# Designing a minibinder against the helical face of TsaE

How do you cover exposed hydrophobic side chains when charged ones sit right beside them? That is the problem at this site on TsaE, a bacterial tRNA threonylcarbamoyladenosine biosynthesis protein. Its helices present valine and phenylalanine among glutamate, arginine and lysine, with a strand and loops at the edges. All structures and effects here are predictions, and none rests on a binding measurement.

Target sequence: MRMELHVKMHSYSAEETFEAGRVVAKGLFPGSVVAFRGDLGAGKTCCAQGIAVGLGVKERSQITSPTFTLIQEYQGRLPIYHFDVYRLTCEEEIYDLGYEEYFYGKGVTLVEWAERIEAILPRDCLEITLQIEKDQSRTLRFYSCNEQYRRVLTFMNAEHV

Starting minibinder, 84 residues: MTEEEREKFLKKIDEHIEEVQKIEEEDIEEFYKDLLEVIEEVTAKDEKAKETMEDLFEYIEDIPSNLRFVIRLMAHALKKVLEQ

Computed backbone of the complex, before any changes:
Amino acid sequence: MRMELHVKMHSYSAEETFEAGRVVAKGLFPGSVVAFRGDLGAGKTCCAQGIAVGLGVKERSQITSPTFTLIQEYQGRLPIYHFDVYRLTCEEEIYDLGYEEYFYGKGVTLVEWAERIEAILPRDCLEITLQIEKDQSRTLRFYSCNEQYRRVLTFMNAEHV
Amino acid sequence: MTEEEREKFLKKIDEHIEEVQKIEEEDIEEFYKDLLEVIEEVTAKDEKAKETMEDLFEYIEDIPSNLRFVIRLMAHALKKVLEQ
Repeated sequence: MRMELHVKMHSYSAEETFEAGRVVAKGLFPGSVVAFRGDLGAGKTCCAQGIAVGLGVKERSQITSPTFTLIQEYQGRLPIYHFDVYRLTCEEEIYDLGYEEYFYGKGVTLVEWAERIEAILPRDCLEITLQIEKDQSRTLRFYSCNEQYRRVLTFMNAEHV
Repeated sequence: MTEEEREKFLKKIDEHIEEVQKIEEEDIEEFYKDLLEVIEEVTAKDEKAKETMEDLFEYIEDIPSNLRFVIRLMAHALKKVLEQ
């Protein structure tokens, strides 16, 4: 039996994108990897902030994209490993960092610009693609082959009219 | 549930989805109450809808969320189960 894994929802504001992240957080578990895709300014960091706050990080303002440091760590109900691979010059940099202990560990890993490291992402990660629409709203698309994300995908499945 | 009842509920649900962004902030709580009444009527007649909506309520009940967002989550979840 094949799981139907591509779902989408519409976000009318940065606040709604943040709130979507909080809903996603309820369905994450030790070893979850969330891979963000989308253009600059699409809302990847905003959604990542929602996830971190949903996991129990108290101050949204402390959650900033680690564009220059590659990784930043937070503590919620699970450890949170926040990657931004935008400035990655080659995949060996992330390999040398020892990415495996984050991706396959017991925390939640959030990866912004995940398309830059496609070859090493877990195949069963939760993928979130943010698309900017003509009216400046966003479409968020969710995908995973991992059945453990079924509740997230079920409840985020809000096709716009 | 009859097919006519199902279509009537789907129409009401679609109206909520289409109108939620147009409702003024001072009216949003009453709009939400109207949706809850539809949810109660549907879940009284459809066990799958009841299970789905109870699961969703448990999933989101402790998340502080904008009511417009909550309304859309609930309306879409109810619509999806009725279209099965």

Each step mutates the parent sequence, meaning the best design so far. Mutations always refer to the binder.

## Step 1: D62→W + R72→K

D62→W + R72→K ranks worse than the starting design. In the parent, loop residue D62 forms a salt bridge with target K26. R72, on helix 4, pairs with target E16, hydrogen bonds to the H10 backbone and lies against Y12. Tryptophan removes a charge, while lysine keeps one but lacks arginine's flat, multi-donor guanidinium. Either could matter, and the variant has no reliable pose to inspect.

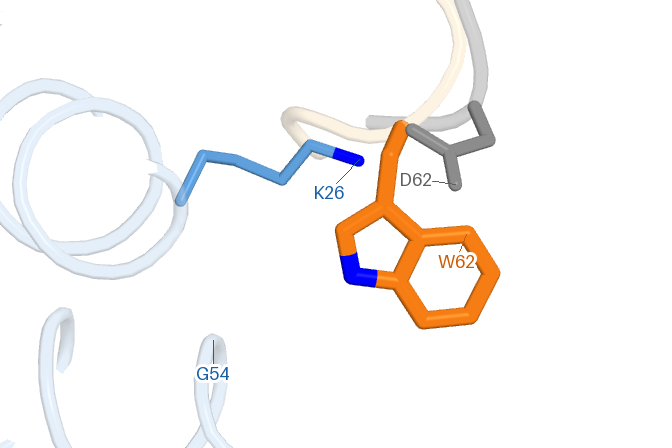
D62→W overlaid on the parent's pose near target K26 and G54, with the old side chain gray, the new one orange and target residues blue. Throughout, dashed lines are the polar contacts of just the one model drawn; some don't hold up in repeat predictions, and the text doesn't count them.

## Step 2: L73→F + H76→N

The calculation disfavors L73→F + H76→N. On helix 4, L73 only grazes target V23 and F155, while H76 rests on target A158. Phenylalanine may be too bulky, or asparagine too small to replace the histidine ring, but the binding mode is too uncertain to say.

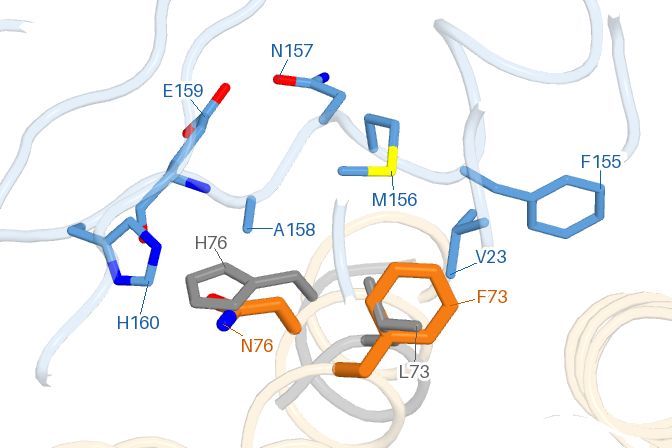
L73→F + H76→N beside target V23 and the stretch from F155 to H160.

## Step 3: L56→V + D62→R

L56→V + D62→R scores below the parent. L56 on helix 3 packs against target F155, and valine has less reach. Arginine at 62 puts a positive charge where aspartate paired with target K26. Both are plausible costs, though no dependable complex emerges.

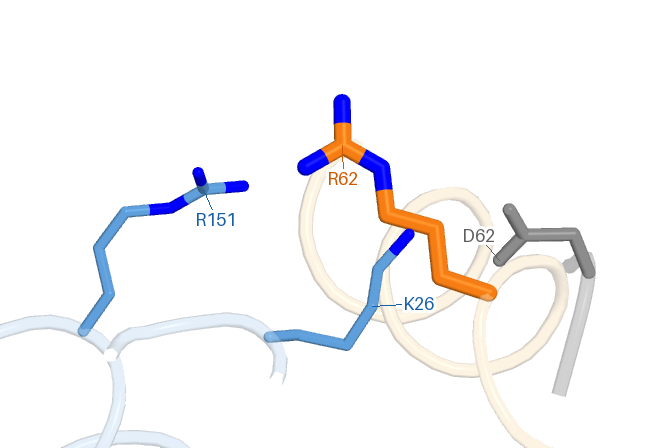
D62→R overlaid on the parent's pose, with target K26 and R151.

## Step 4: L56→A + K80→L

L56→A + K80→L is expected to reduce affinity. Alanine removes most of the side chain that met target F155, and leucine replaces a helix 4 lysine that only brushed target N157. The model cannot place this variant confidently. Both substitutions that shorten L56 have now done worse, but neither was tested alone.

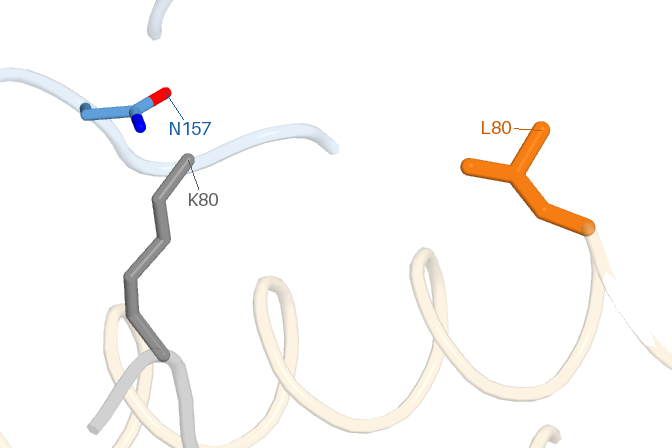
K80→L near target N157, superimposed on the parent's pose.

## Step 5: S65→T + K80→N

S65→T + K80→N ranks far better and becomes the parent sequence. N80 hydrogen bonds to the backbone of target N157, which lysine hardly reached. In the loop, T65 skims target E19, as serine did, and now R22 too. Binder Y59 also gains packing against target G27.

A short amide seems well suited to the exposed backbone, although threonine's extra methyl could also steady the loop. The credit belongs to the pair.

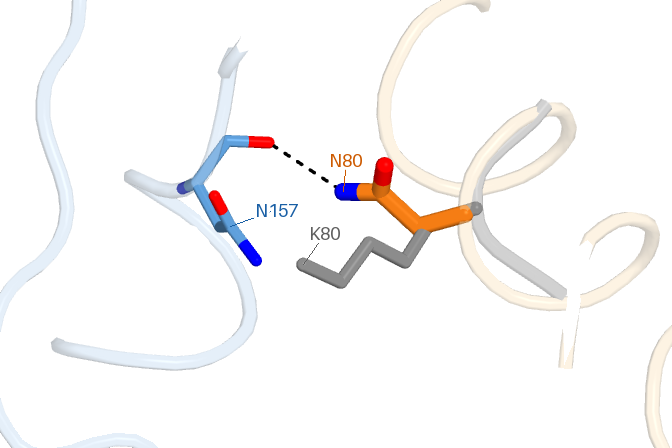
K80→N beside target N157.

## Step 6: F69→L + R72→T

F69→L + R72→T scores far below the new parent. F69 on helix 4 covers target M9, E16, E19 and A20, a broad patch for leucine to fill. Threonine is neutral and probably too short for R72's partners, target H10, Y12 and E16. With no trustworthy pose, these remain inferences from the parent.

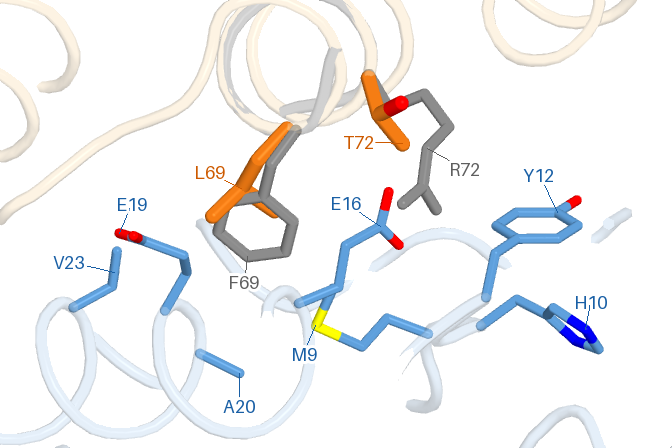
F69→L + R72→T overlaid on the parent's pose, with target M9, H10, Y12, E16, E19, A20 and V23.

## Step 7: R72→Y + N80→L

The calculation strongly disfavors R72→Y + N80→L. Tyrosine might stack on target Y12, but it cannot form a salt bridge with E16. Leucine's side chain cannot replace N80's hydrogen bond to the target N157 backbone. Polar contacts at separate spots are at stake, and the resulting placement is uncertain.

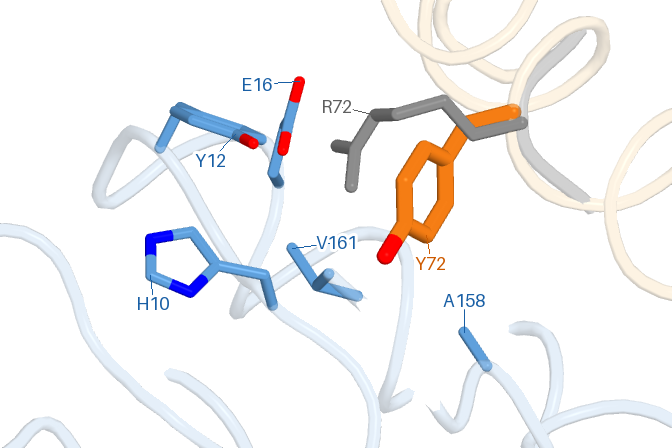
R72→Y superimposed on the parent's pose near target H10, Y12, E16, A158 and V161.

## Step 8: Y59→R + T65→S

Y59→R + T65→S is expected to reduce affinity sharply. Y59 on helix 3 packs against target V23, K26, G27, R151 and F155, and hydrogen bonds to the backbone of V23 and G27. Arginine would trade that ring for a positive charge among basic residues. This looks the likelier cause, but no convincing complex is predicted, and reverting the lightly engaged T65 may contribute.

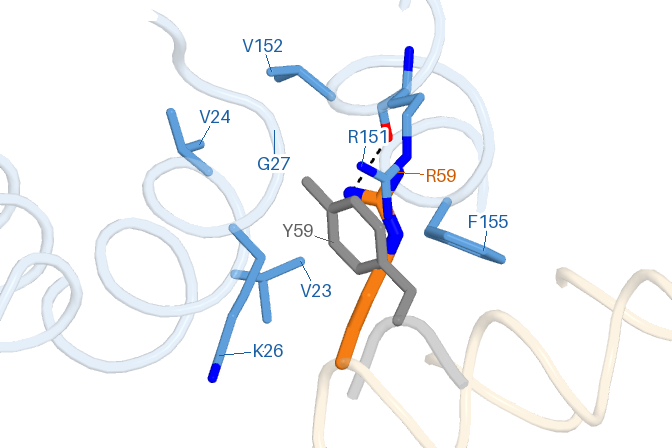
Y59→R among target V23, V24, K26, G27, R151, V152 and F155.

## Step 9: R72→N

R72→N ranks far worse. The variant has no reliable pose, and this time a single mutation is responsible. Asparagine can hydrogen bond, but it is short and neutral. Engaging target H10, Y12 and E16 together probably takes arginine's length, charge and flat tip, which also fits the earlier variants at 72.

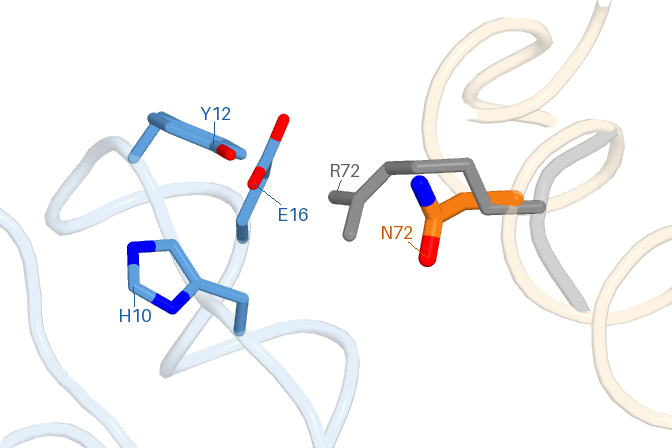
R72→N with target H10, Y12 and E16.

## Step 10: D55→Y + L56→M

D55→Y + L56→M scores far below the parent. On helix 3, D55's salt bridge with target R151 gives way to a hydrogen bond and packing from tyrosine. Both positions still touch target F155. However, binder Y59 loses its backbone hydrogen bonds to target V23 and G27, along with its packing on V23. The new contacts apparently do not repay the lost charge pair and the disturbance to Y59.

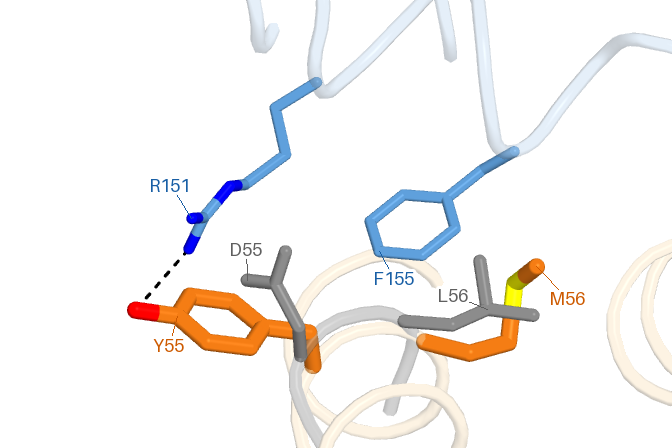
D55→Y + L56→M against target R151 and F155.

## Step 11: E58→N + R72→I

E58→N + R72→I is heavily disfavored by the calculation. E58 on helix 3 makes only glancing contact with target R151, whereas isoleucine at 72 offers nothing polar to target E16 or the H10 backbone. The binding mode is unresolved. Given step 9, losing R72 could be explanation enough, so this says little about E58.

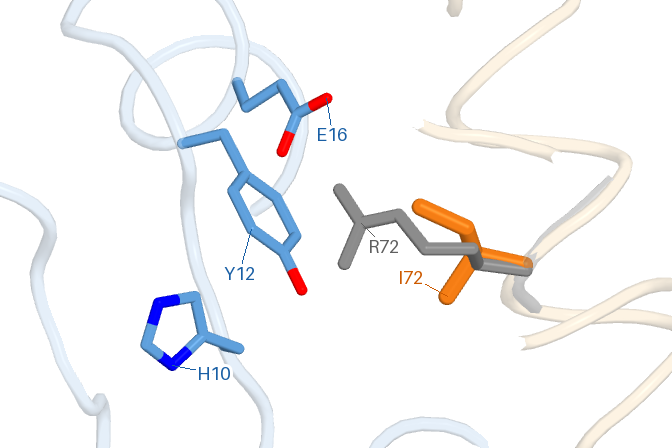
R72→I overlaid on the parent's pose beside target H10, Y12 and E16.

## Step 12: I63→R + R72→P

I63→R + R72→P ranks far worse than the parent. Loop residue I63 lies against target R22, V23 and K26, where another positive charge may be repelled. Proline gives up R72's side-chain interactions and could distort helix 4. The model finds no dependable arrangement, and the effects cannot be separated.

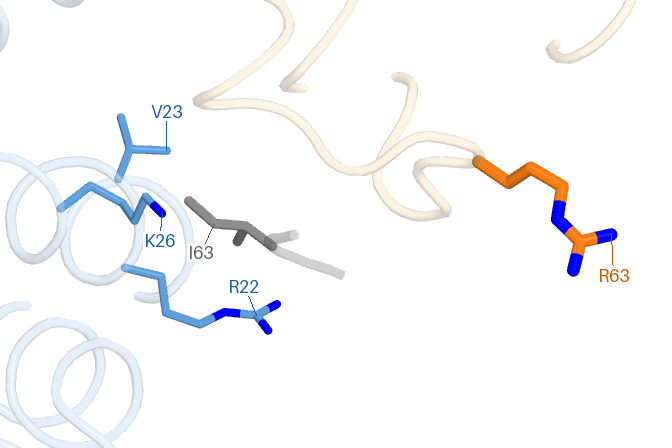
I63→R superimposed on the parent's pose, with target R22, V23 and K26.

## Step 13: Q21→R

A large drop in affinity is expected from Q21→R. Q21 on helix 1 packs against target Y12, and the variant cannot be placed with confidence. That modest contact does not explain so large an effect. Arginine might crowd or repel binder R72, which also touches Y12, but this is conjecture.

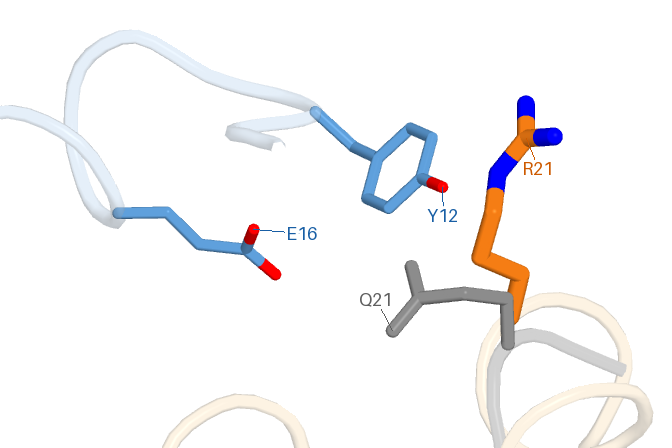
Q21→R near target Y12 and E16.

## Step 14: I63→V + L73→M

I63→V + L73→M scores above the parent and is carried forward. V63 keeps isoleucine's contacts with target R22 and K26 but lets go of V23. L73 packs on target V23 in this parent, and M73 extends that contact to F155. Flexible methionine may fit where step 2's rigid phenylalanine possibly did not, though neither was tested alone.

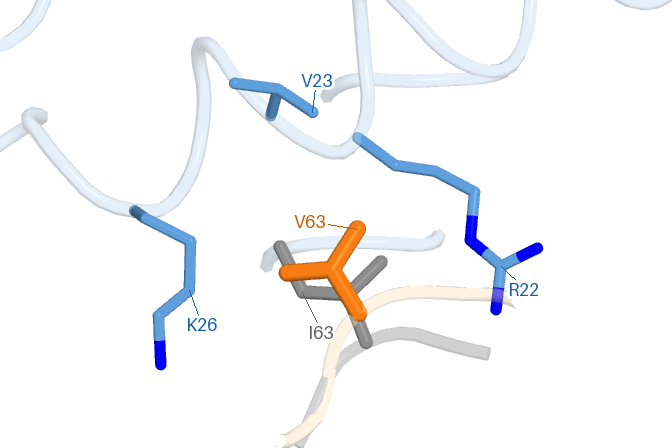
I63→V beside target R22, V23 and K26.

## Step 15: A77→T

A77→T is expected to enhance affinity, so it joins the parent sequence. Alanine at this helix 4 position has no consistent target contact, while threonine packs against target F155. Binder I17 and E18 lose their contacts with target V161, yet the net effect is favorable. A little extra bulk beside F155 probably accounts for the gain.

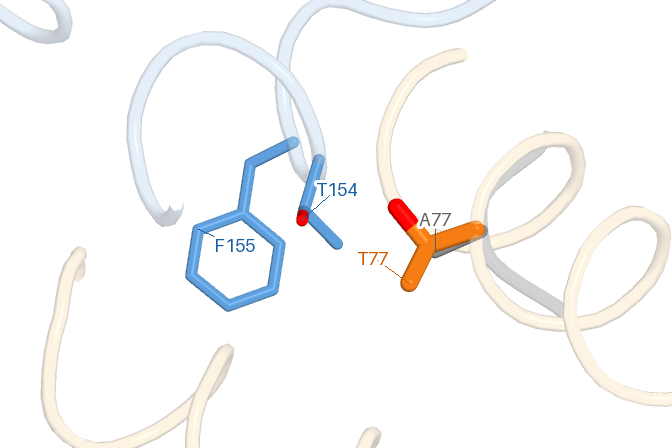
A77→T with target T154 and F155.

## Step 16: F69→L

F69→L, now on its own, ranks worse. Leucine retains contact with target E19 but loses M9, E16 and A20. Hydrophobicity alone seems insufficient here, as the patch appears to need the breadth of a ring.

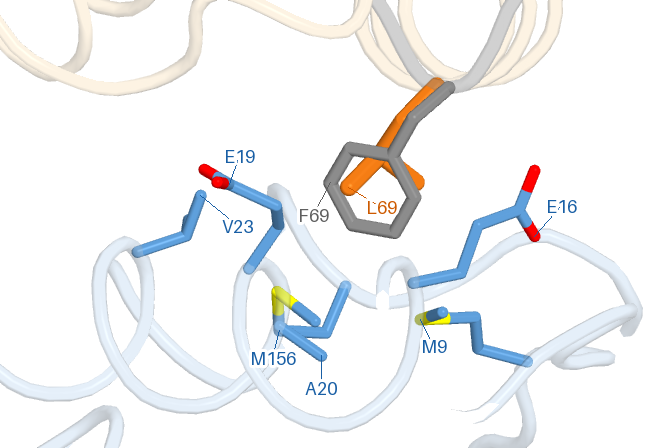
F69→L among target M9, E16, E19, A20, V23 and M156.

## Step 17: P64→M

P64→M scores far below the parent. P64 packs against target R22, and the variant yields no credible pose. Methionine could supply nonpolar surface too, so the likelier loss is proline's backbone rigidity, which may shape the loop carrying binder D62 and V63.

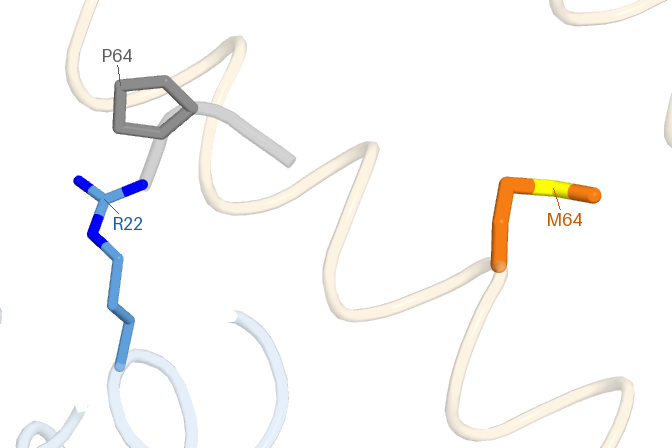
P64→M overlaid on the parent's pose next to target R22.

## The resulting design

The best design comes from step 15. It carries I63→V + S65→T + L73→M + A77→T + K80→N, ranks far better than the start and has a confidently predicted interface.

Final sequence: MTEEEREKFLKKIDEHIEEVQKIEEEDIEEFYKDLLEVIEEVTAKDEKAKETMEDLFEYIEDVPTNLRFVIRMMAHTLKNVLEQ

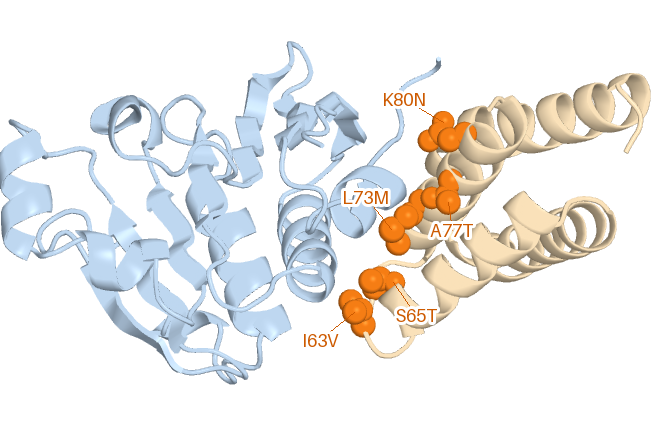
The whole final complex, with the target pale blue, the binder pale orange and side chains that differ from the start as orange spheres.

## What TsaE wants from a binder

The predictions favor nonpolar cover over target V23 and F155. Binder Y59 and M73 reach both, while L56 and T77 add packing on F155. Y59 also supplies a hydroxyl suited to the target backbone, and F69 provides a broad ring for the patch around target M9 and A20.

Around that core, they favor complementary charges: binder R72 against target E16, D55 and E58 against R151, and D62 against K26. At the edges, the preferred design has a short amide at 80 for the target N157 backbone, H76 against target A158, and compact, nonpolar V63 beside P64.

Single mutations give the firmest guidance: keep Q21, P64, F69 and R72, and prefer threonine to alanine at 77. Paired mutations suggest, less certainly, that the calculation disfavors shortening L56, disturbing Y59, giving up the acids at 55 and 62, or placing arginine at 59, 62 or 63, next to the target's own positive charges.